Changing a minibinder against an SDR family oxidoreductase

The binder covers a surface of helices, strands and loops on an SDR family NAD(P)-dependent oxidoreductase from Hyphomicrobiales. All structures and binding effects here come from computation, not measurement.

The target, possibly one domain of the enzyme: PAVPALPTRMSSLPWNDVMAINVTANFQLIRCMDPLLRQSDAGRAVFVTSGVAHKASAYLGPYAASKAALDALVRSWANETANTALRVNLFSPGPIRTRMRAQVFPGEDPMTLDTPDMAAEFIVPMCSPEWTETGKLYDYKARTLRTFQPPA

The 64-residue starting binder: MKKYDIEVDGEARPGILVPPPSKKGEILVRVKFRPPPELSDLFSSVIKKLREKYGDDFLQEFKD

Structure prediction before any mutation:
């Protein structure tokens, strides 16, 4: 008989798995795609992160660390490519109506959440040749494009 | 038009979104990847919208 599928949450994965998925995979992609995207006169890359990277919510340490590392990798790449046509940014969707979220939070009313299609409408312009910002974070929940701030 | 096939490690589930090359399709990049499970629905929506905007040649997924 099939083993029941447990809800899959990034926060419940072992350390090595969450780091491989959120950090190592994206570093490998950056390395491989950098020379190719530089050949375009309007190369664009958008990575999906989480506010947890900055909030560092209790009990989400590995996930928060992985997304903070992703943020740093993307920011570093944006700085390396700022004098090129390549624009590299982050997107934080916040809570949205995904099938996985419905499994993890079965008591939540999904109609209180924006849909993936709604969030995608804000990612697509970031992929366009007209987008000029780089190294920024689009905070979808707040509908705000944010600049990372150094510690005081 | 040059085409590149890029395979990210089979365990890798990158979250990168890549638009087509500016105009003219001088480079068509094909990326084999699987998004993190929590992002699967979002990535599907984004890919669909990008294909609607830039055409079916924008991004092709390869099956394993």

Each mutant is made from the template, the best design so far, and compared with it. Changes are always in the binder.

Q: Binder I27 rests on target Q39, and Y54 grazes target C127, S128 and P129. Are I27L and Y54A expected to increase affinity?

A: No; a decrease is expected. The mutant has no reliable pose, so either change could be responsible.

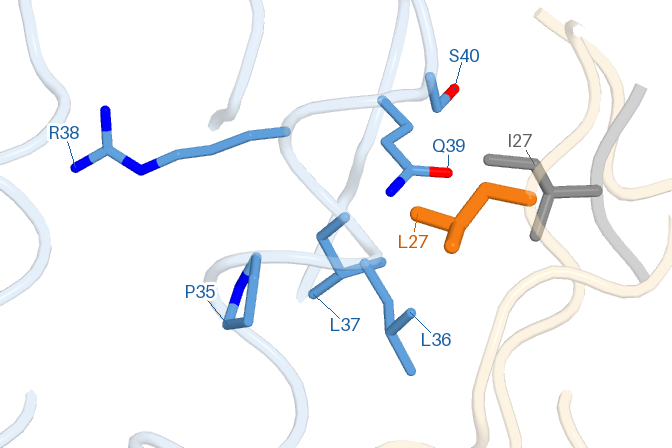
I27L near target L36 and Q39, with the old side chain gray, the new one orange and target residues blue. Here and below, any dashes link polar atoms that lie close in one sampled model; only those that persist from model to model count as bonds in the text.

Q: Binder P21 brushes target S40, while L42, in the helix, sits among target V48, P93, I96, A119, A120 and I123. Following P21L and L42E, how does predicted binding compare with the template's?

A: It is worse, and the placement is uncertain. Burying a charge in that nonpolar pocket is a likely cost.

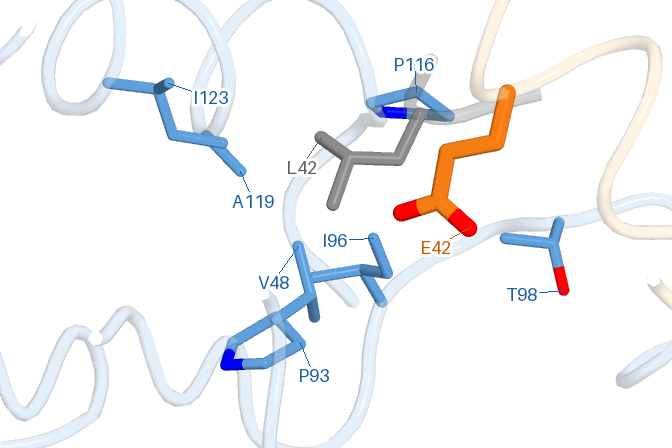
L42E with target V48, I96 and I123.

Q: Binder P19 lies against target R44 and C127, and L42 fills its pocket. Briefly: P19W with L42S, and binding?

A: The pair is predicted to impair it, leaving no dependable pose. Serine probably underfills the pocket, though the bulky tryptophan may also interfere.

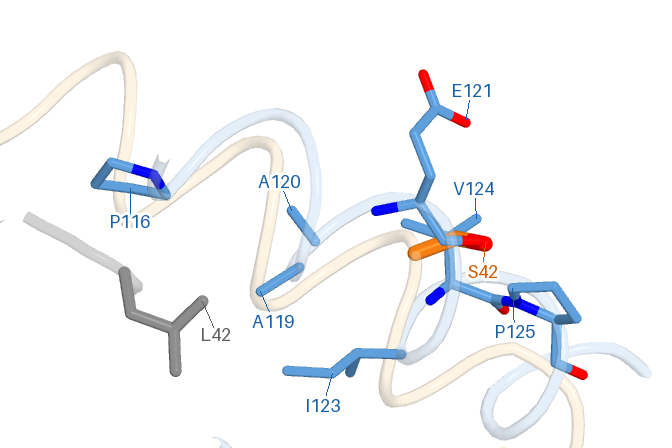
L42S with target A119, A120 and I123.

Q: Binder L17, in the second strand, pairs its backbone with target V46 and touches target I123; L42 is in its pocket. Are L17Q and L42D expected to raise affinity?

A: No; a drop is expected, with no clear pose. Every polar replacement of L42 so far loses, suggesting a need for a hydrophobic side chain, although none comes alone.

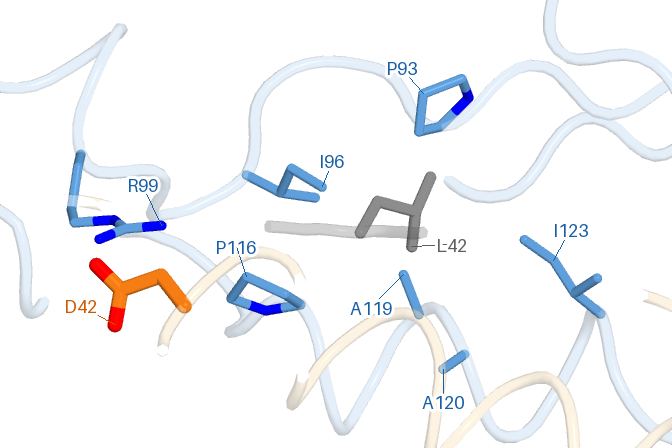
L42D with target P93, I96 and I123.

Q: Binder L17 pairs with target V46, P36 touches target I21, and K49 forms a salt bridge with target E121. Following L17M, P36I and K49E, how does the mutant compare?

A: It is predicted to bind worse, and its position is unresolved. Glutamate at 49 would face target E121 and D117, so repulsion is plausible.

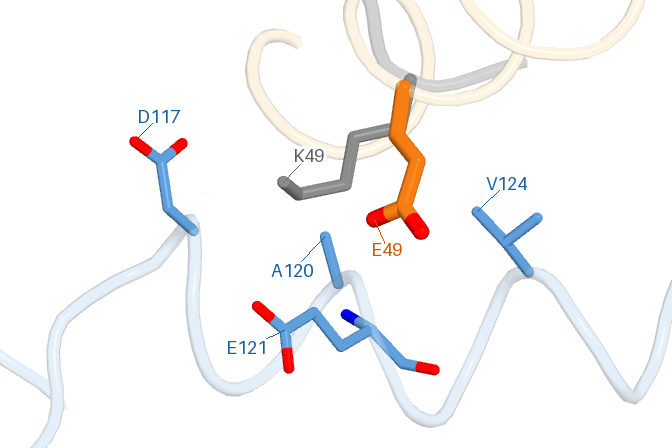
K49E with target D117 and E121.

Q: Binder L17 contacts target V46 and I123, and P20 has no lasting contact. Briefly: L17F with P20H, and binding?

A: They improve it in the prediction, and this mutant becomes the template. F17 nestles among target L29, M33, L37, A45, F47 and W77, while H20 hydrogen bonds to target S40 and C127. Binder I16 takes over the pairing with target V46, and V18 pairs with target R44. The strand apparently slides by one residue, seating the ring in a hydrophobic pocket, though either change may drive this.

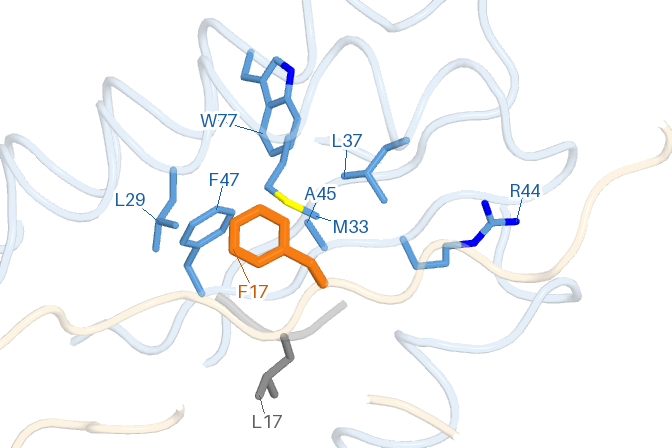
L17F with target L29, M33, F47 and W77.

Q: Binder V18 pairs with target R44 and touches target C127; D41 forms a salt bridge with target R99. Are V18D and D41E expected to increase affinity?

A: No; a large decrease is expected, and no trustworthy pose emerges. With the strand in this alignment, aspartate at 18 may land in a partly buried spot.

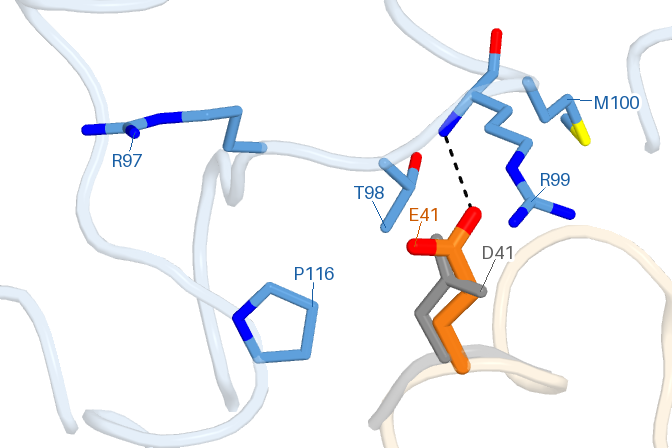
D41E with target T98, R99 and P116.

Q: Binder F17 occupies the pocket by target W77, and F43 leans on target V48. Following F17L and F43L, how does predicted binding compare?

A: It is worse, with an ill-defined pose. Both changes trade a ring for a smaller side chain, which probably loosens the packing.

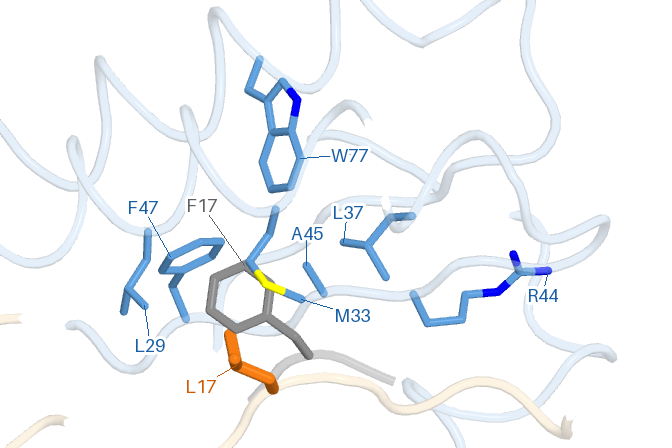
F17L with target M33, F47 and W77.

Q: Binder K2 skims target Q39, and L39 rests on target V48. Briefly: K2Y with L39V, and binding?

A: They impair predicted binding. The mutant cannot be placed reliably, and the modest original contacts do not explain why.

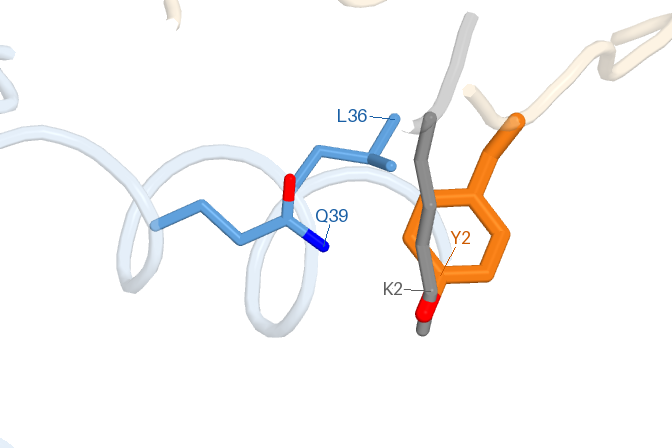
K2Y with target L36 and Q39.

Q: Binder I6 touches target L36, and P21 lightly meets target S40 and D41. Are I6Y and P21N expected to increase affinity?

A: No; little difference is expected, and the template stays. Y6 makes no lasting contact, while N21 hydrogen bonds to target D41 and binder K23 stops doing so. Gains and losses may cancel.

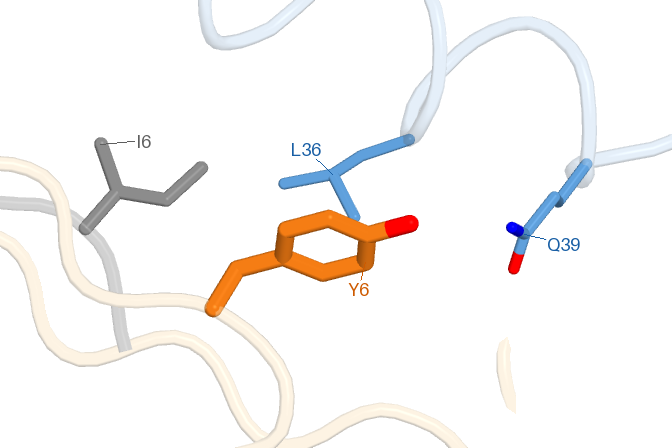
I6Y with target L36 and Q39.

Q: Binder I6 touches target L36, A12 grazes target A25, and K49 bridges to target E121. Following I6Q, A12G and K49F, how does the mutant compare?

A: It is predicted to bind far worse, with no settled pose. As with K49E, the salt bridge cannot form, a likely cost, though the other changes may add to it.

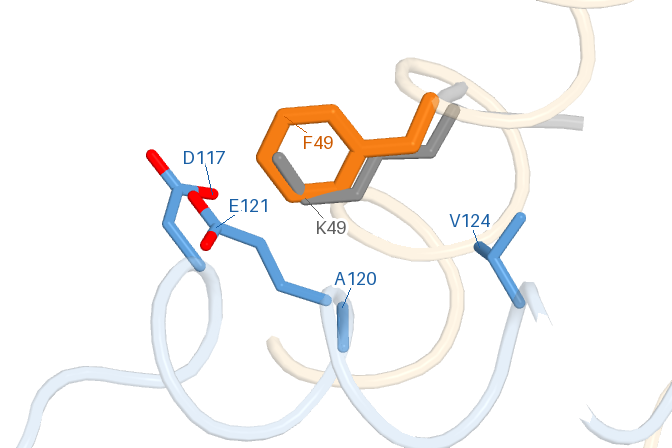
K49F with target D117, E121 and V124.

Q: Binder P36 brushes target M10 and I21, and L50 covers target V124 and C127. Briefly: P36S with L50A, and binding?

A: No real effect is predicted, so the template stays. S36 has no persistent contact and A50 still reaches target V124. New contacts elsewhere, including backbone pairing between binder R13 and target I21, may offset the losses.

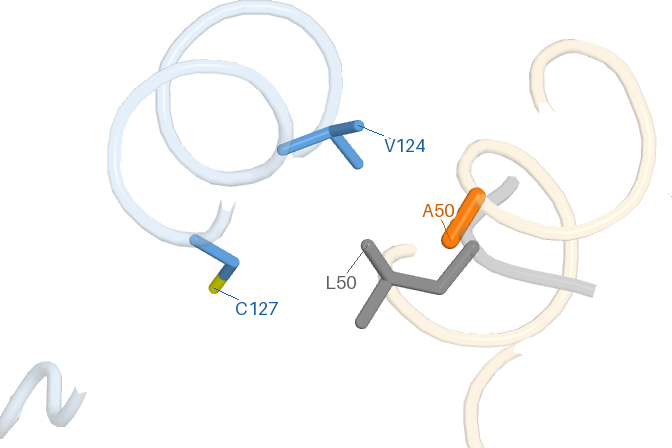
L50A with target V124 and C127.

Q: Binder P14 grazes target N26, and D41 bridges to target R99. Are P14A and D41E expected to increase affinity?

A: Yes, an increase is expected, and this is the new template. A14 pairs its backbone with target V48, plausibly because alanine has the amide hydrogen that proline lacks. E41 loses the salt bridge but keeps a hydrogen bond to the target R99 backbone. D41E is thus tolerable here, pointing to V18D in their earlier joint loss.

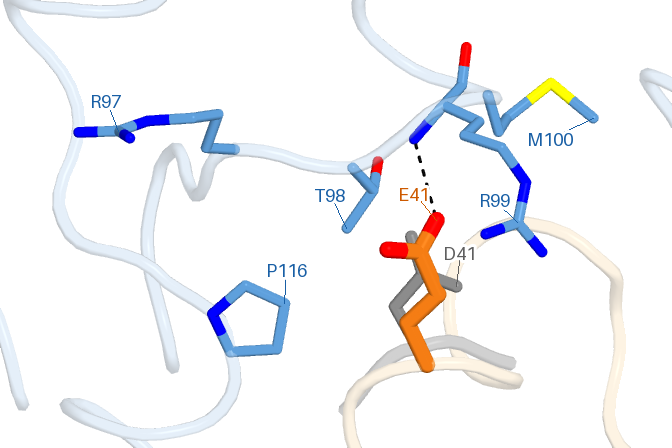
D41E with target T98, R99 and P116.

Q: Binder G15 lightly meets target N26, V46 and F47, V18 pairs with target R44, and S40 has no lasting contact. Following G15F, V18D and S40K, how does the mutant compare?

A: It is predicted to bind better and becomes the template. The pose shifts: F15 pairs with target V46 and lies on target V48 and I123, D18 hydrogen bonds to target S40, and K40 stays free. Binder E11 gains a salt bridge with target R9, while A14 loses its pairing with target V48. The strand seems to slide again, giving aspartate a polar neighbor, which may explain why V18D is now tolerated.

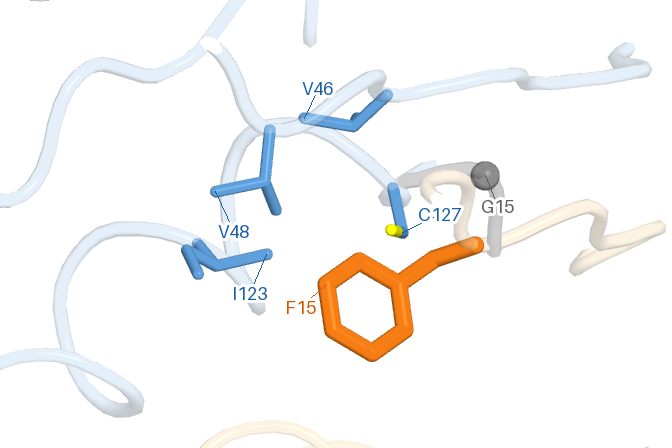
G15F with target V46, V48 and I123.

Q: Binder A12 skims target N26 and L29, and Q60 has no persistent contact. Briefly: A12V with Q60M, and binding?

A: They improve predicted binding, and both are carried forward. V12 packs against target L29, and binder V8 reaches target A25. M60 stays off the interface, so valine's extra nonpolar surface is the likelier cause, though it is not isolated.

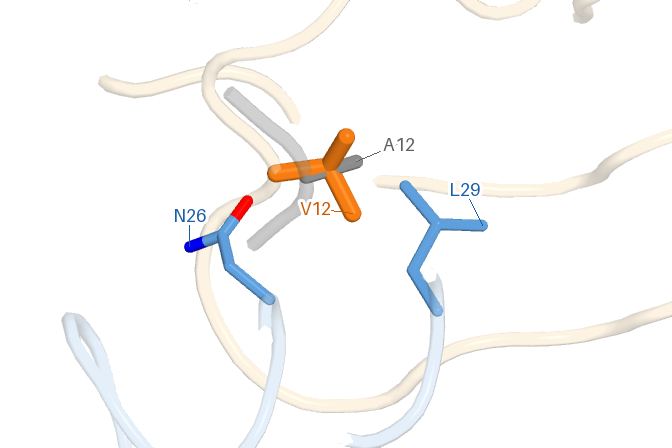
A12V with target N26 and L29.

Q: Binder E11 bridges to target R9 and makes backbone hydrogen bonds to target I21 and N26; L39 rests on target V48. Are E11A and L39Y expected to increase affinity?

A: No; a large decrease is expected. A11 keeps the backbone bonds but loses the salt bridge and side-chain packing on target I21. Y39 additionally reaches target P93 and I96, but may crowd the pocket used by binder L42.

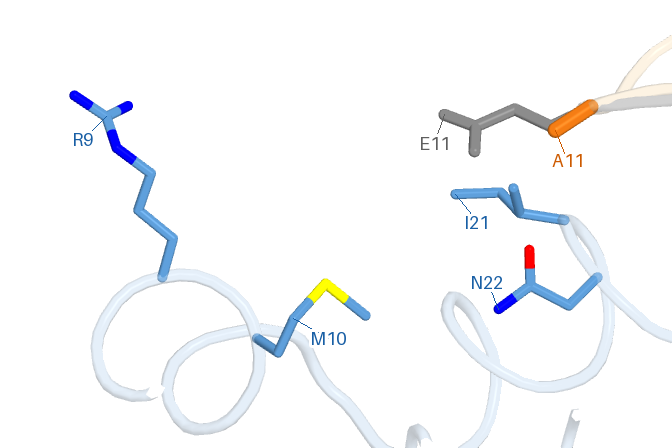
E11A with target R9 and I21.

Q: Binder E11 bridges to target R9, and D18 hydrogen bonds to target S40. Following E11N and D18P, how does predicted binding compare?

A: It is worse. N11 retains the backbone bonds and packing but not the salt bridge, P18 makes only glancing contacts, and binder I16 loses target W77. Both neutral replacements of E11 accompany losses, suggesting that its charge matters.

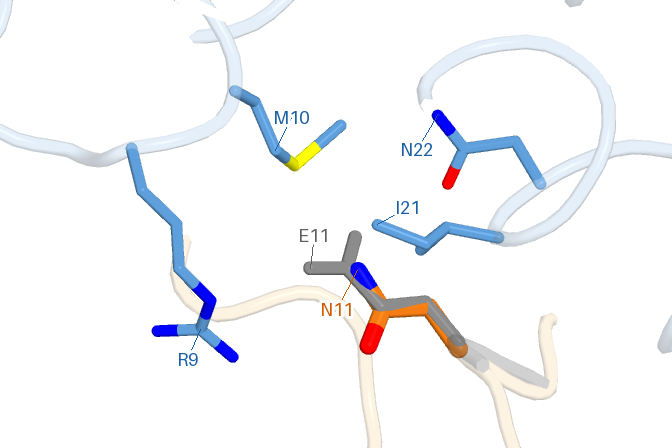
E11N with target R9 and I21.

Q: Binder I6 lies on target C32 and M33, and P37 grazes target R9 and M100. Briefly: I6F with P37L, and binding?

A: The pair is predicted to impair it. F6 keeps only target M33, while L37 gains packing on target M100. The contacts do not clearly explain the loss.

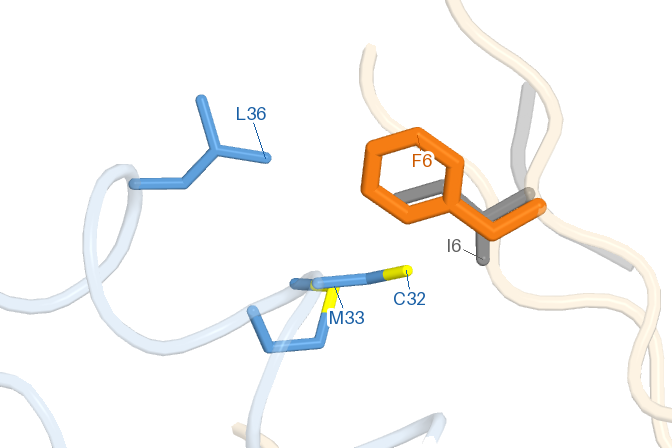
I6F with target C32 and M33.

Q: Binder A14 touches target F47, and F15 pairs with target V46 while covering target V48 and I123. Are A14E and F15I expected to increase affinity?

A: No; a large decrease is expected. The pose shifts, E14 has no lasting contact, I15 only brushes target M33 and L36, and binder E11 loses its bonds to target R9 and I21. A charge beside target F47, the missing ring, or both probably dislodge the strand.

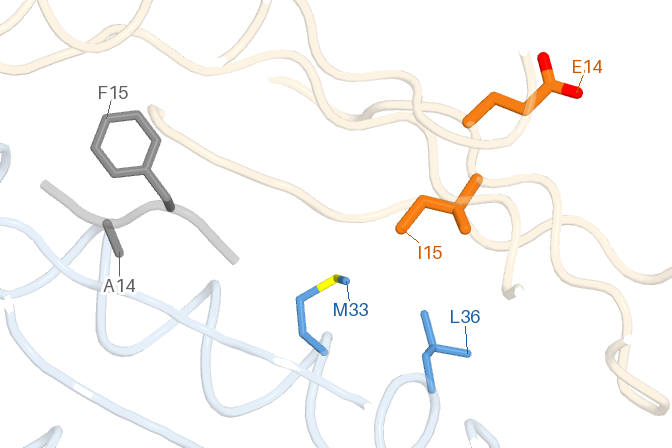
F15I and A14E with target M33 and L36.

The best design overall is the mutant made with A12V and Q60M, which also carries P14A, G15F, L17F, V18D, P20H, S40K and D41E. It has a confidently modelled interface and is predicted to bind far better than the start.

Its sequence: MKKYDIEVDGEVRAFIFDPHPSKKGEILVRVKFRPPPELKELFSSVIKKLREKYGDDFLMEFKD

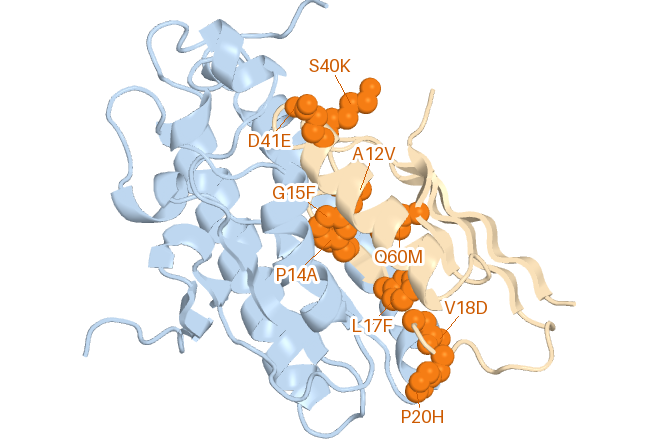
The final complex, with the target pale blue, the binder pale orange and side chains that differ from the start as orange spheres.

The predictions favor a binder strand that pairs with the target backbone at R44, V46 and V48, using binder F17, F15 and R13, with hydrophobic side chains on both faces. In the final alignment, F15 covers target V48 and I123, I16 occupies the pocket by target M33 and W77, a small A14 meets target F47, and V12 meets target L29. They also favor leucine at binder 42 against target I96 and I123, a positive charge at 49 facing target E121, and a negative charge at 11 facing target R9.

They disfavor polar residues at binder 42, loss of either salt bridge, and proline or charge at 14, while aspartate at 18 appears to suit only the final alignment. Since the changes come in groups, each of these preferences is an inference.